# Reading a nanobody interface on a CHAD domain protein

The target is a CHAD domain-containing protein from Trichoderma, possibly a single domain of it. The site is mostly helical, with an adjoining stretch of loop, and mixes charged side chains with aliphatic and aromatic ones.

Target sequence: MSTQPTAAALTDRFSRAYAVLRQKRLVYLREASALQRQTEDPWLVSRGLREVAYELVRVSERLLHLRELMRDCRVDCGVLGEDMESLTLEIEDDFVRLMREAGEVSRGRGAGTQVHHFFWFYGHA

The starting binder, a 123-residue nanobody numbered sequentially along its chain: QVQLVESGGGLVQAGGSLRLSCAASGANASRILMTWFRQAPGKEREFVAAVTSRSGITTYLPSVKGRFTISRDNAKNTVYLQMSSLKPEDTAVYYCGGILLLSLMFFLGFPYWGQGTQVTVSS

Structure prediction before any mutation:
Amino acid sequence: MSTQPTAAALTDRFSRAYAVLRQKRLVYLREASALQRQTEDPWLVSRGLREVAYELVRVSERLLHLRELMRDCRVDCGVLGEDMESLTLEIEDDFVRLMREAGEVSRGRGAGTQVHHFFWFYGHA
Amino acid sequence: QVQLVESGGGLVQAGGSLRLSCAASGANASRILMTWFRQAPGKEREFVAAVTSRSGITTYLPSVKGRFTISRDNAKNTVYLQMSSLKPEDTAVYYCGGILLLSLMFFLGFPYWGQGTQVTVSS
């Protein structure tokens, strides 16, 4: 009973976890920028951009889990919750932009349309 | 839970224009990635265009890029597909699909679909 963390201690832990996830997004975006400067093999650039996009979705997954933990602990983190929601929406922008760019760099590979392999695959429900 | 309702389909001559609408409602309607798909008879459903909820980042099927424009009105939770220079091969049922980005990690498809709107382009 008395070993439960305080609300302030939990809020601090959630804030630090959020900051790590924010930083991970920035690192991934920097990797994507570095890949786009490569000109040696468009297929490898396209694959690398798609891999970064999927890693950003994993960051969004971790944000959801963090929000669920905050709710389960009944910690009122209104501003932090708004920041997490905003970050999730930024990741949506990043994902779509990266998938578009991956398709554009590989456009000359085949006769057909390969640019939106992700949407094609997941659009069959 | 999100509900999607398409409208704006019809019969149009080749070279003509149509504007499709997809209205979203429900608890998460302002946070879903909204996407247009189409399905011609005897073919698999294919991606047409998507737009993000925050910044309106767009992406298109290459065969429609430059002819179709997707846009989003967040105040109405409505996505539009402006179709121009229509060709007979654009004939299909057009579906609005929606997904929370996170859900892509857990399953193989979009969980929210409208009922579709028929677009027919005559020669």

Every structure and change in binding described here is computed, not measured. Each round makes a substitution in the running best, initially the starting design.

## Round 1: T58→D

Binder T58, in CDR2, hydrogen-bonds through its backbone to target R100. Applied to the running best, T58→D is predicted to disfavor binding strongly. No reliable bound arrangement emerges. An acid near arginine looks attractive, and a backbone contact alone does not explain the loss.

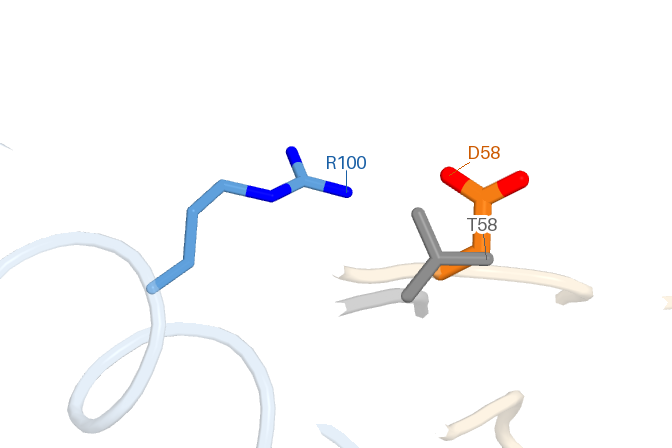
T58→D beside target R100, with the old side chain gray, the new one orange and target residues blue. The close-ups each come from a single predicted structure, whose polar contacts are dashed; a bond that most other predictions lack is treated as absent in the text.

## Round 2: S55→T

In CDR2, S55 hydrogen-bonds to target D93 through both backbone and hydroxyl. Predicted affinity with S55→T declines steeply from the running best, and the binder's placement becomes uncertain. Threonine keeps the hydroxyl, so its extra methyl may disturb the local geometry.

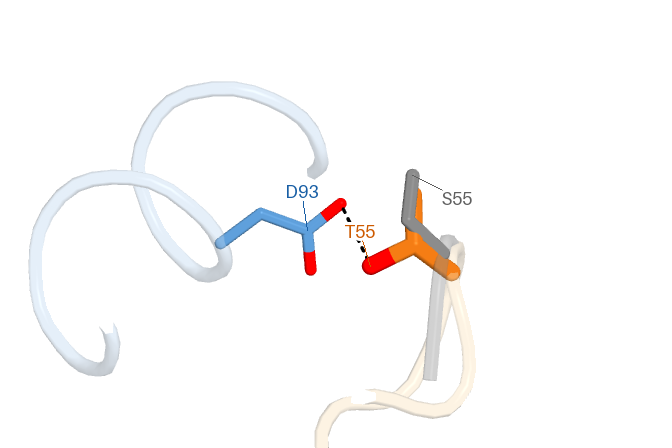
S55→T beside target D93.

## Round 3: I32→K

I32, in CDR1, only grazes target E92. What I32→K does to modelled binding is reduce it sharply, leaving no convincing complex. Isoleucine may support the loop's own shape, which a nearby acid would not help lysine to do.

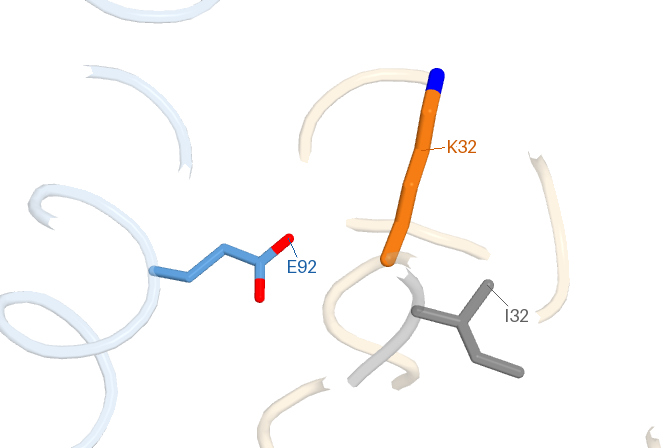
I32→K beside target E92.

## Round 4: L100→R

L100, in CDR3, makes no lasting contact with the target. The L100→R variant seems, by prediction, to bind more strongly than the running best, and is carried forward.

The binder's new R100 forms salt bridges with target E85 and E92, so charge complementarity is the likely gain. Elsewhere, binder R31 loses an unfavorable approach to target R67, while binder L33 lets go of target E92.

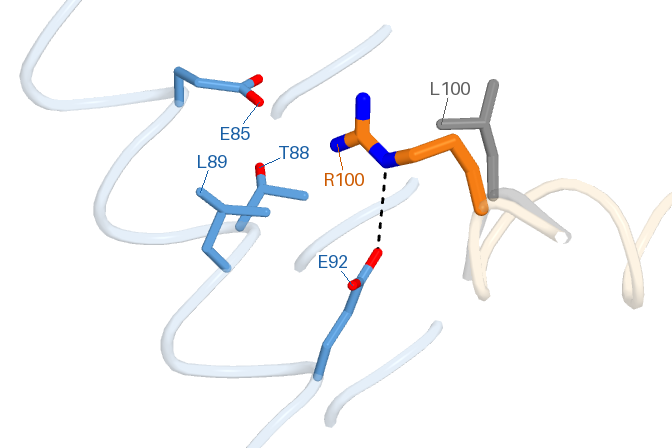
L100→R among target E85, T88, L89 and E92.

## Round 5: S55→N

Binder S55 still holds target D93 through backbone and side chain. Carrying S55→N, the binder is predicted to be badly impaired relative to the running best, and finds no clear pose. Asparagine and threonine can both hydrogen-bond, which suggests that serine's small size matters.

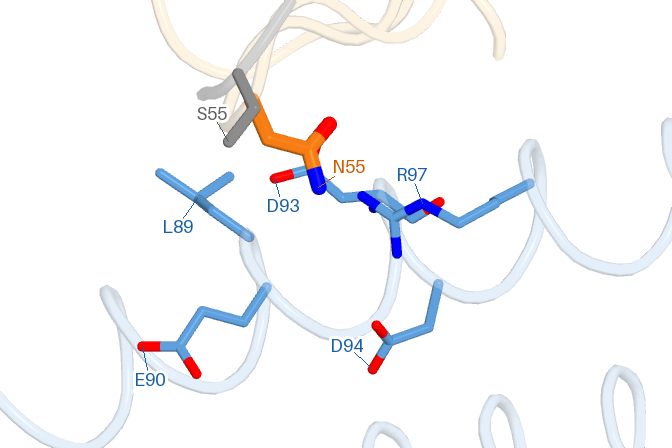
S55→N laid onto the earlier design's pose, near target E90, D93 and R97.

## Round 6: I57→V

I57, in CDR2, rests against target D93, V96 and R97. In the prediction, I57→V strongly disfavors binding, and the complex is poorly defined. Valine is only a carbon shorter, so a close fit against this helix may be needed.

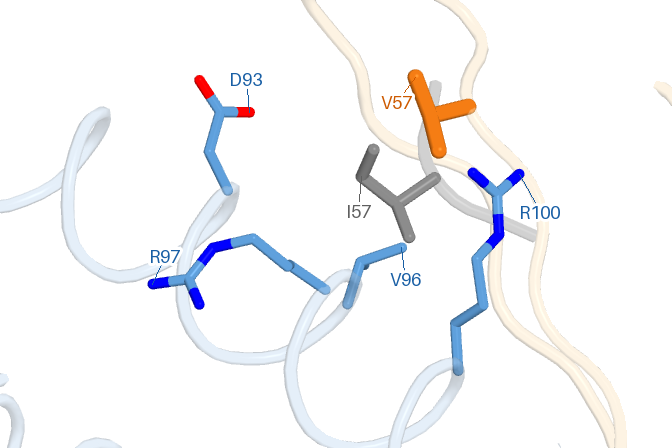
I57→V with target D93, V96, R97 and R100.

## Round 7: L33→Y

L33, in CDR1, lies against target F119. Expected affinity for L33→Y falls far below the running best, with no dependable pose. The larger, hydroxyl-tipped ring probably fits poorly into this hydrophobic space.

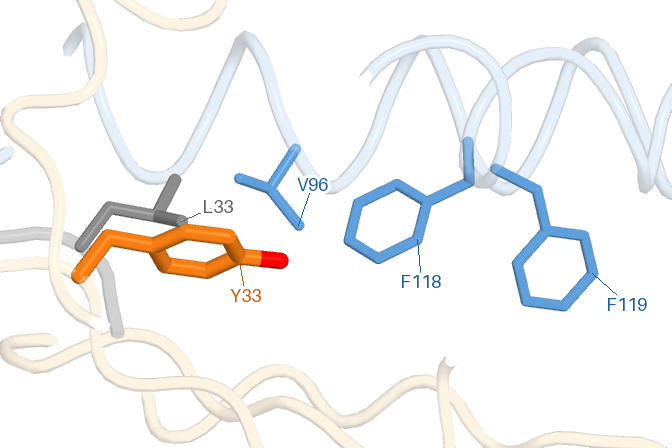
L33→Y with target V96, F118 and F119.

## Round 8: T58→Y

Binder T58 retains its backbone hydrogen bond to target R100. The computed effect of T58→Y is to reduce binding greatly, and the docking is again uncertain. Since both an acid and an aromatic fare poorly, β-branched threonine may be setting the backbone conformation.

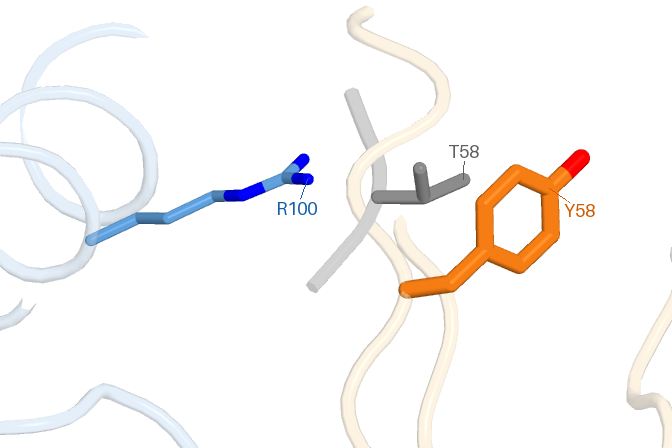
T58→Y beside target R100.

## Round 9: I57→F

This substitution puts a ring where binder I57 meets target D93, V96 and R97. In the model, the I57→F variant appears to bind much less strongly than the running best.

F57 contacts target V96, R97 and R100 but leaves D93, and binder S55 loses its backbone hydrogen bond to that aspartate. Together with valine, this suggests that isoleucine's particular shape matters beyond its hydrophobicity.

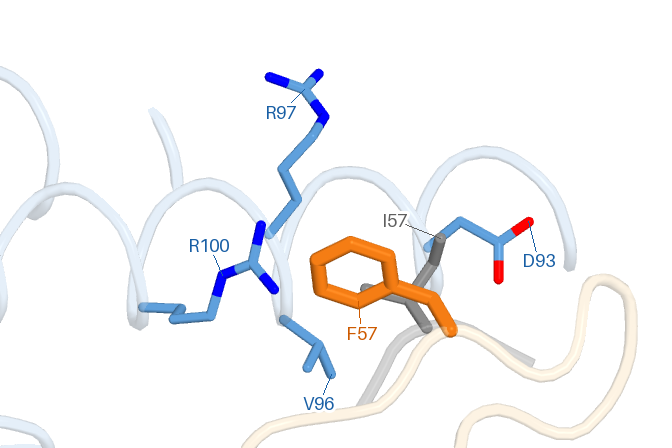
I57→F with target D93, V96, R97 and R100.

## Round 10: F106→N

F106, in CDR3, just brushes target E61. Carrying F106→N, the binder is essentially unchanged in predicted binding, and the running best stays. N106 makes no persistent target contact, so the ring apparently contributes little in this design.

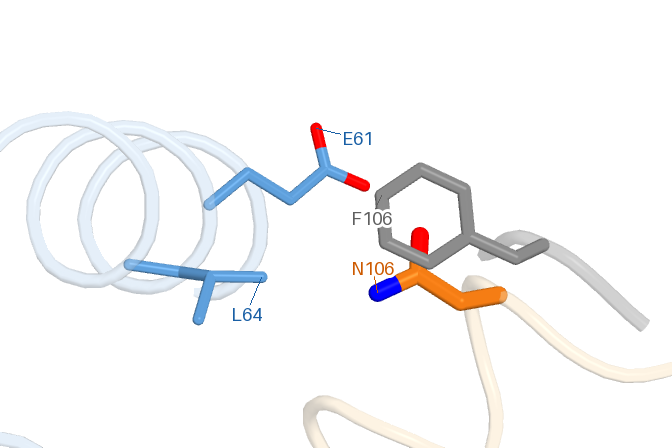
F106→N near target E61 and L64.

## Round 11: R54→S

R54, in CDR2, hydrogen-bonds to target S86, lies along L89 and E90, and forms a salt bridge with E90. Applied to the running best, R54→S is expected to disfavor binding heavily.

S54 keeps only the L89 contact, and binder R100 loses its bridge to target E85. Serine presumably lacks the reach and charge that this acidic helix calls for.

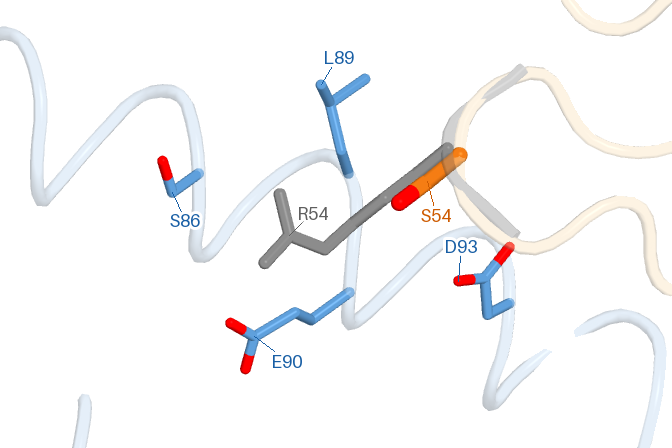
R54→S with target S86, L89, E90 and D93.

## Round 12: L101→D

L101, in CDR3, nestles against target V57, E92 and F95, with a backbone hydrogen bond to E92. Computed affinity drops sharply with L101→D, and no trustworthy pose remains. A carboxylate is probably costly between hydrophobic side chains and another acid.

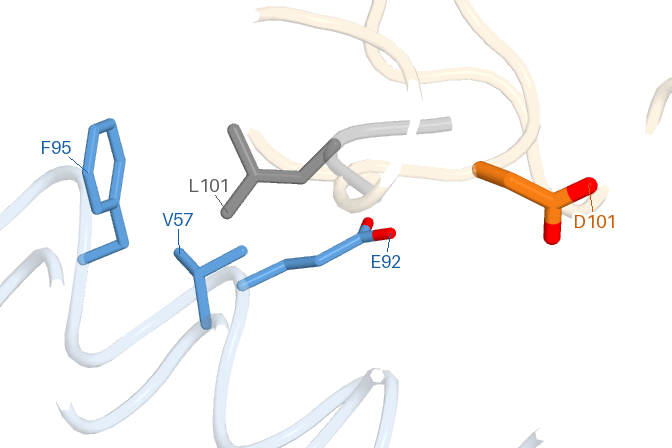
L101→D laid onto the earlier design's pose, with target V57, E92 and F95.

## Round 13: T52→N

T52, in CDR2, hydrogen-bonds to target D93 and sits against D93 and V96. What T52→N does to predicted binding is reduce it severely, leaving the complex unresolved. The amide may be unable to reproduce threonine's pairing of hydroxyl and methyl.

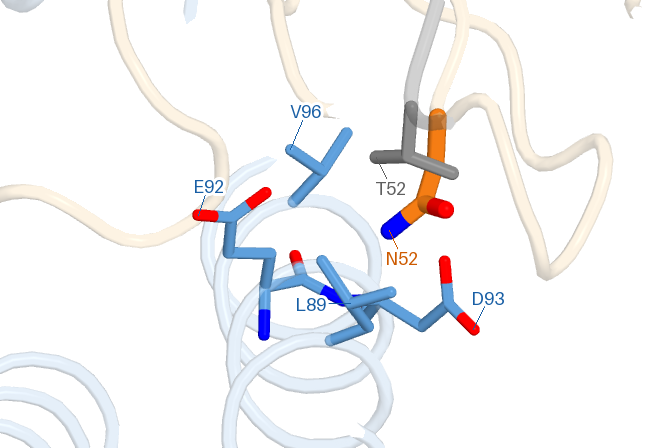
T52→N laid onto the earlier design's pose, with target L89, E92, D93 and V96.

## Round 14: F106→L

Binder F106 has only its glancing contact with target E61. The F106→L variant is modelled to bind about as strongly as the running best, and is not kept. Like asparagine, leucine finds no stable partner, consistent with a peripheral position in this pose.

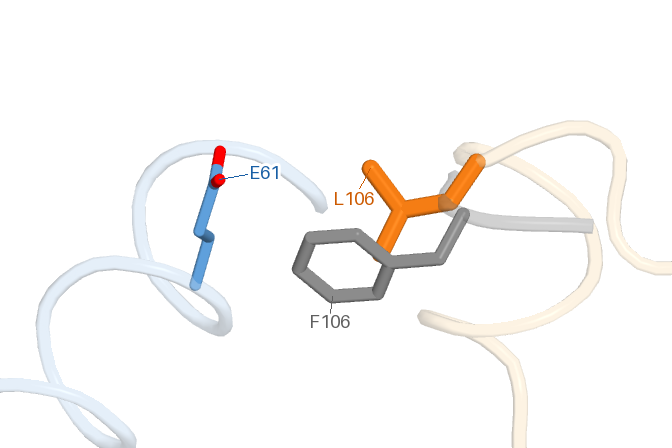
F106→L near target E61.

## Round 15: T52→Q

Here a longer amide replaces binder T52 against target D93 and V96. Carrying T52→Q, the binder is greatly impaired in predicted binding and cannot be placed with confidence. Neither amide serves, which points to a need for threonine's compact shape.

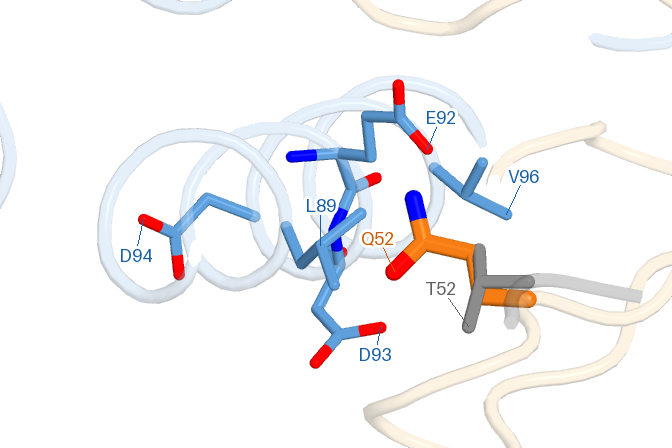
T52→Q laid onto the earlier design's pose, near target E92, D93 and V96.

## Round 16: L102→M

L102, in CDR3, leans on target E61 and L64. Applied to the running best, L102→M is predicted to favor binding, and is kept.

M102 retains target L64 and trades E61 for T88. Binder L33 regains its contacts with target E92, while binder L104 shifts from target F118 and Y122 to Y54. The flexible, unbranched methionine may let the loops settle better, although the contacts alone do not show which shift matters.

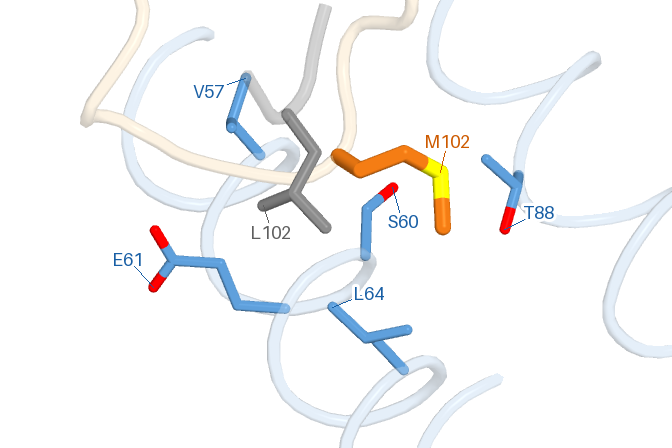
L102→M with target E61, L64 and T88.

## The resulting design: L100→R/L102→M

The overall best carries L100→R/L102→M. It is predicted to bind better than the start, with a confidently modelled interface.

Final sequence: QVQLVESGGGLVQAGGSLRLSCAASGANASRILMTWFRQAPGKEREFVAAVTSRSGITTYLPSVKGRFTISRDNAKNTVYLQMSSLKPEDTAVYYCGGIRLMSLMFFLGFPYWGQGTQVTVSS

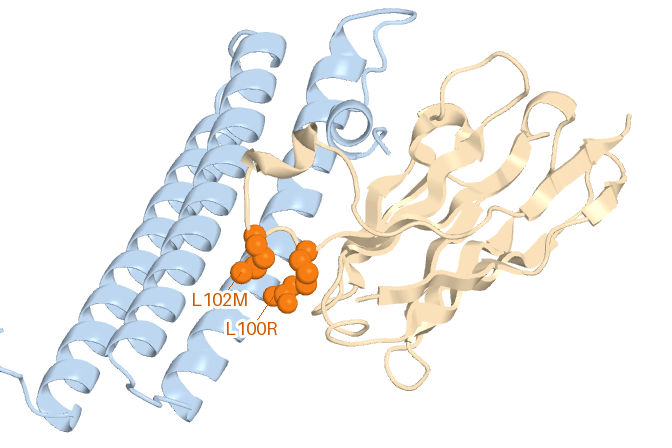
The final complex, with the target pale blue, the binder pale orange and the L100→R/L102→M side chains as orange spheres.

## What this target wants

The predictions favor a precise CDR2 fit along the target helix spanning E85 to R100. Binder T52 and S55 supply compact hydroxyl side chains to target D93, and binder I57 fits against target V96 and R97. Binder T58 is best retained, although its contact runs through the backbone. Long, positive side chains suit binder positions 54 and 100, which pair with target E90 and E85 in the final model.

Hydrophobic packing favors leucine at binder positions 33 and 101 and methionine at 102. Binder position 106 tolerates both substitutions tried, but F106 contacts target V57, F95 and F121 in the final model, so that freedom may not carry over.

The predictions argue against resizing the CDR2 contact residues, even conservatively, and against giving the binder tyrosine at 33, an acid at 101 or lysine at 32. Positive charge is favored where it can reach the target's acids while preserving the fit.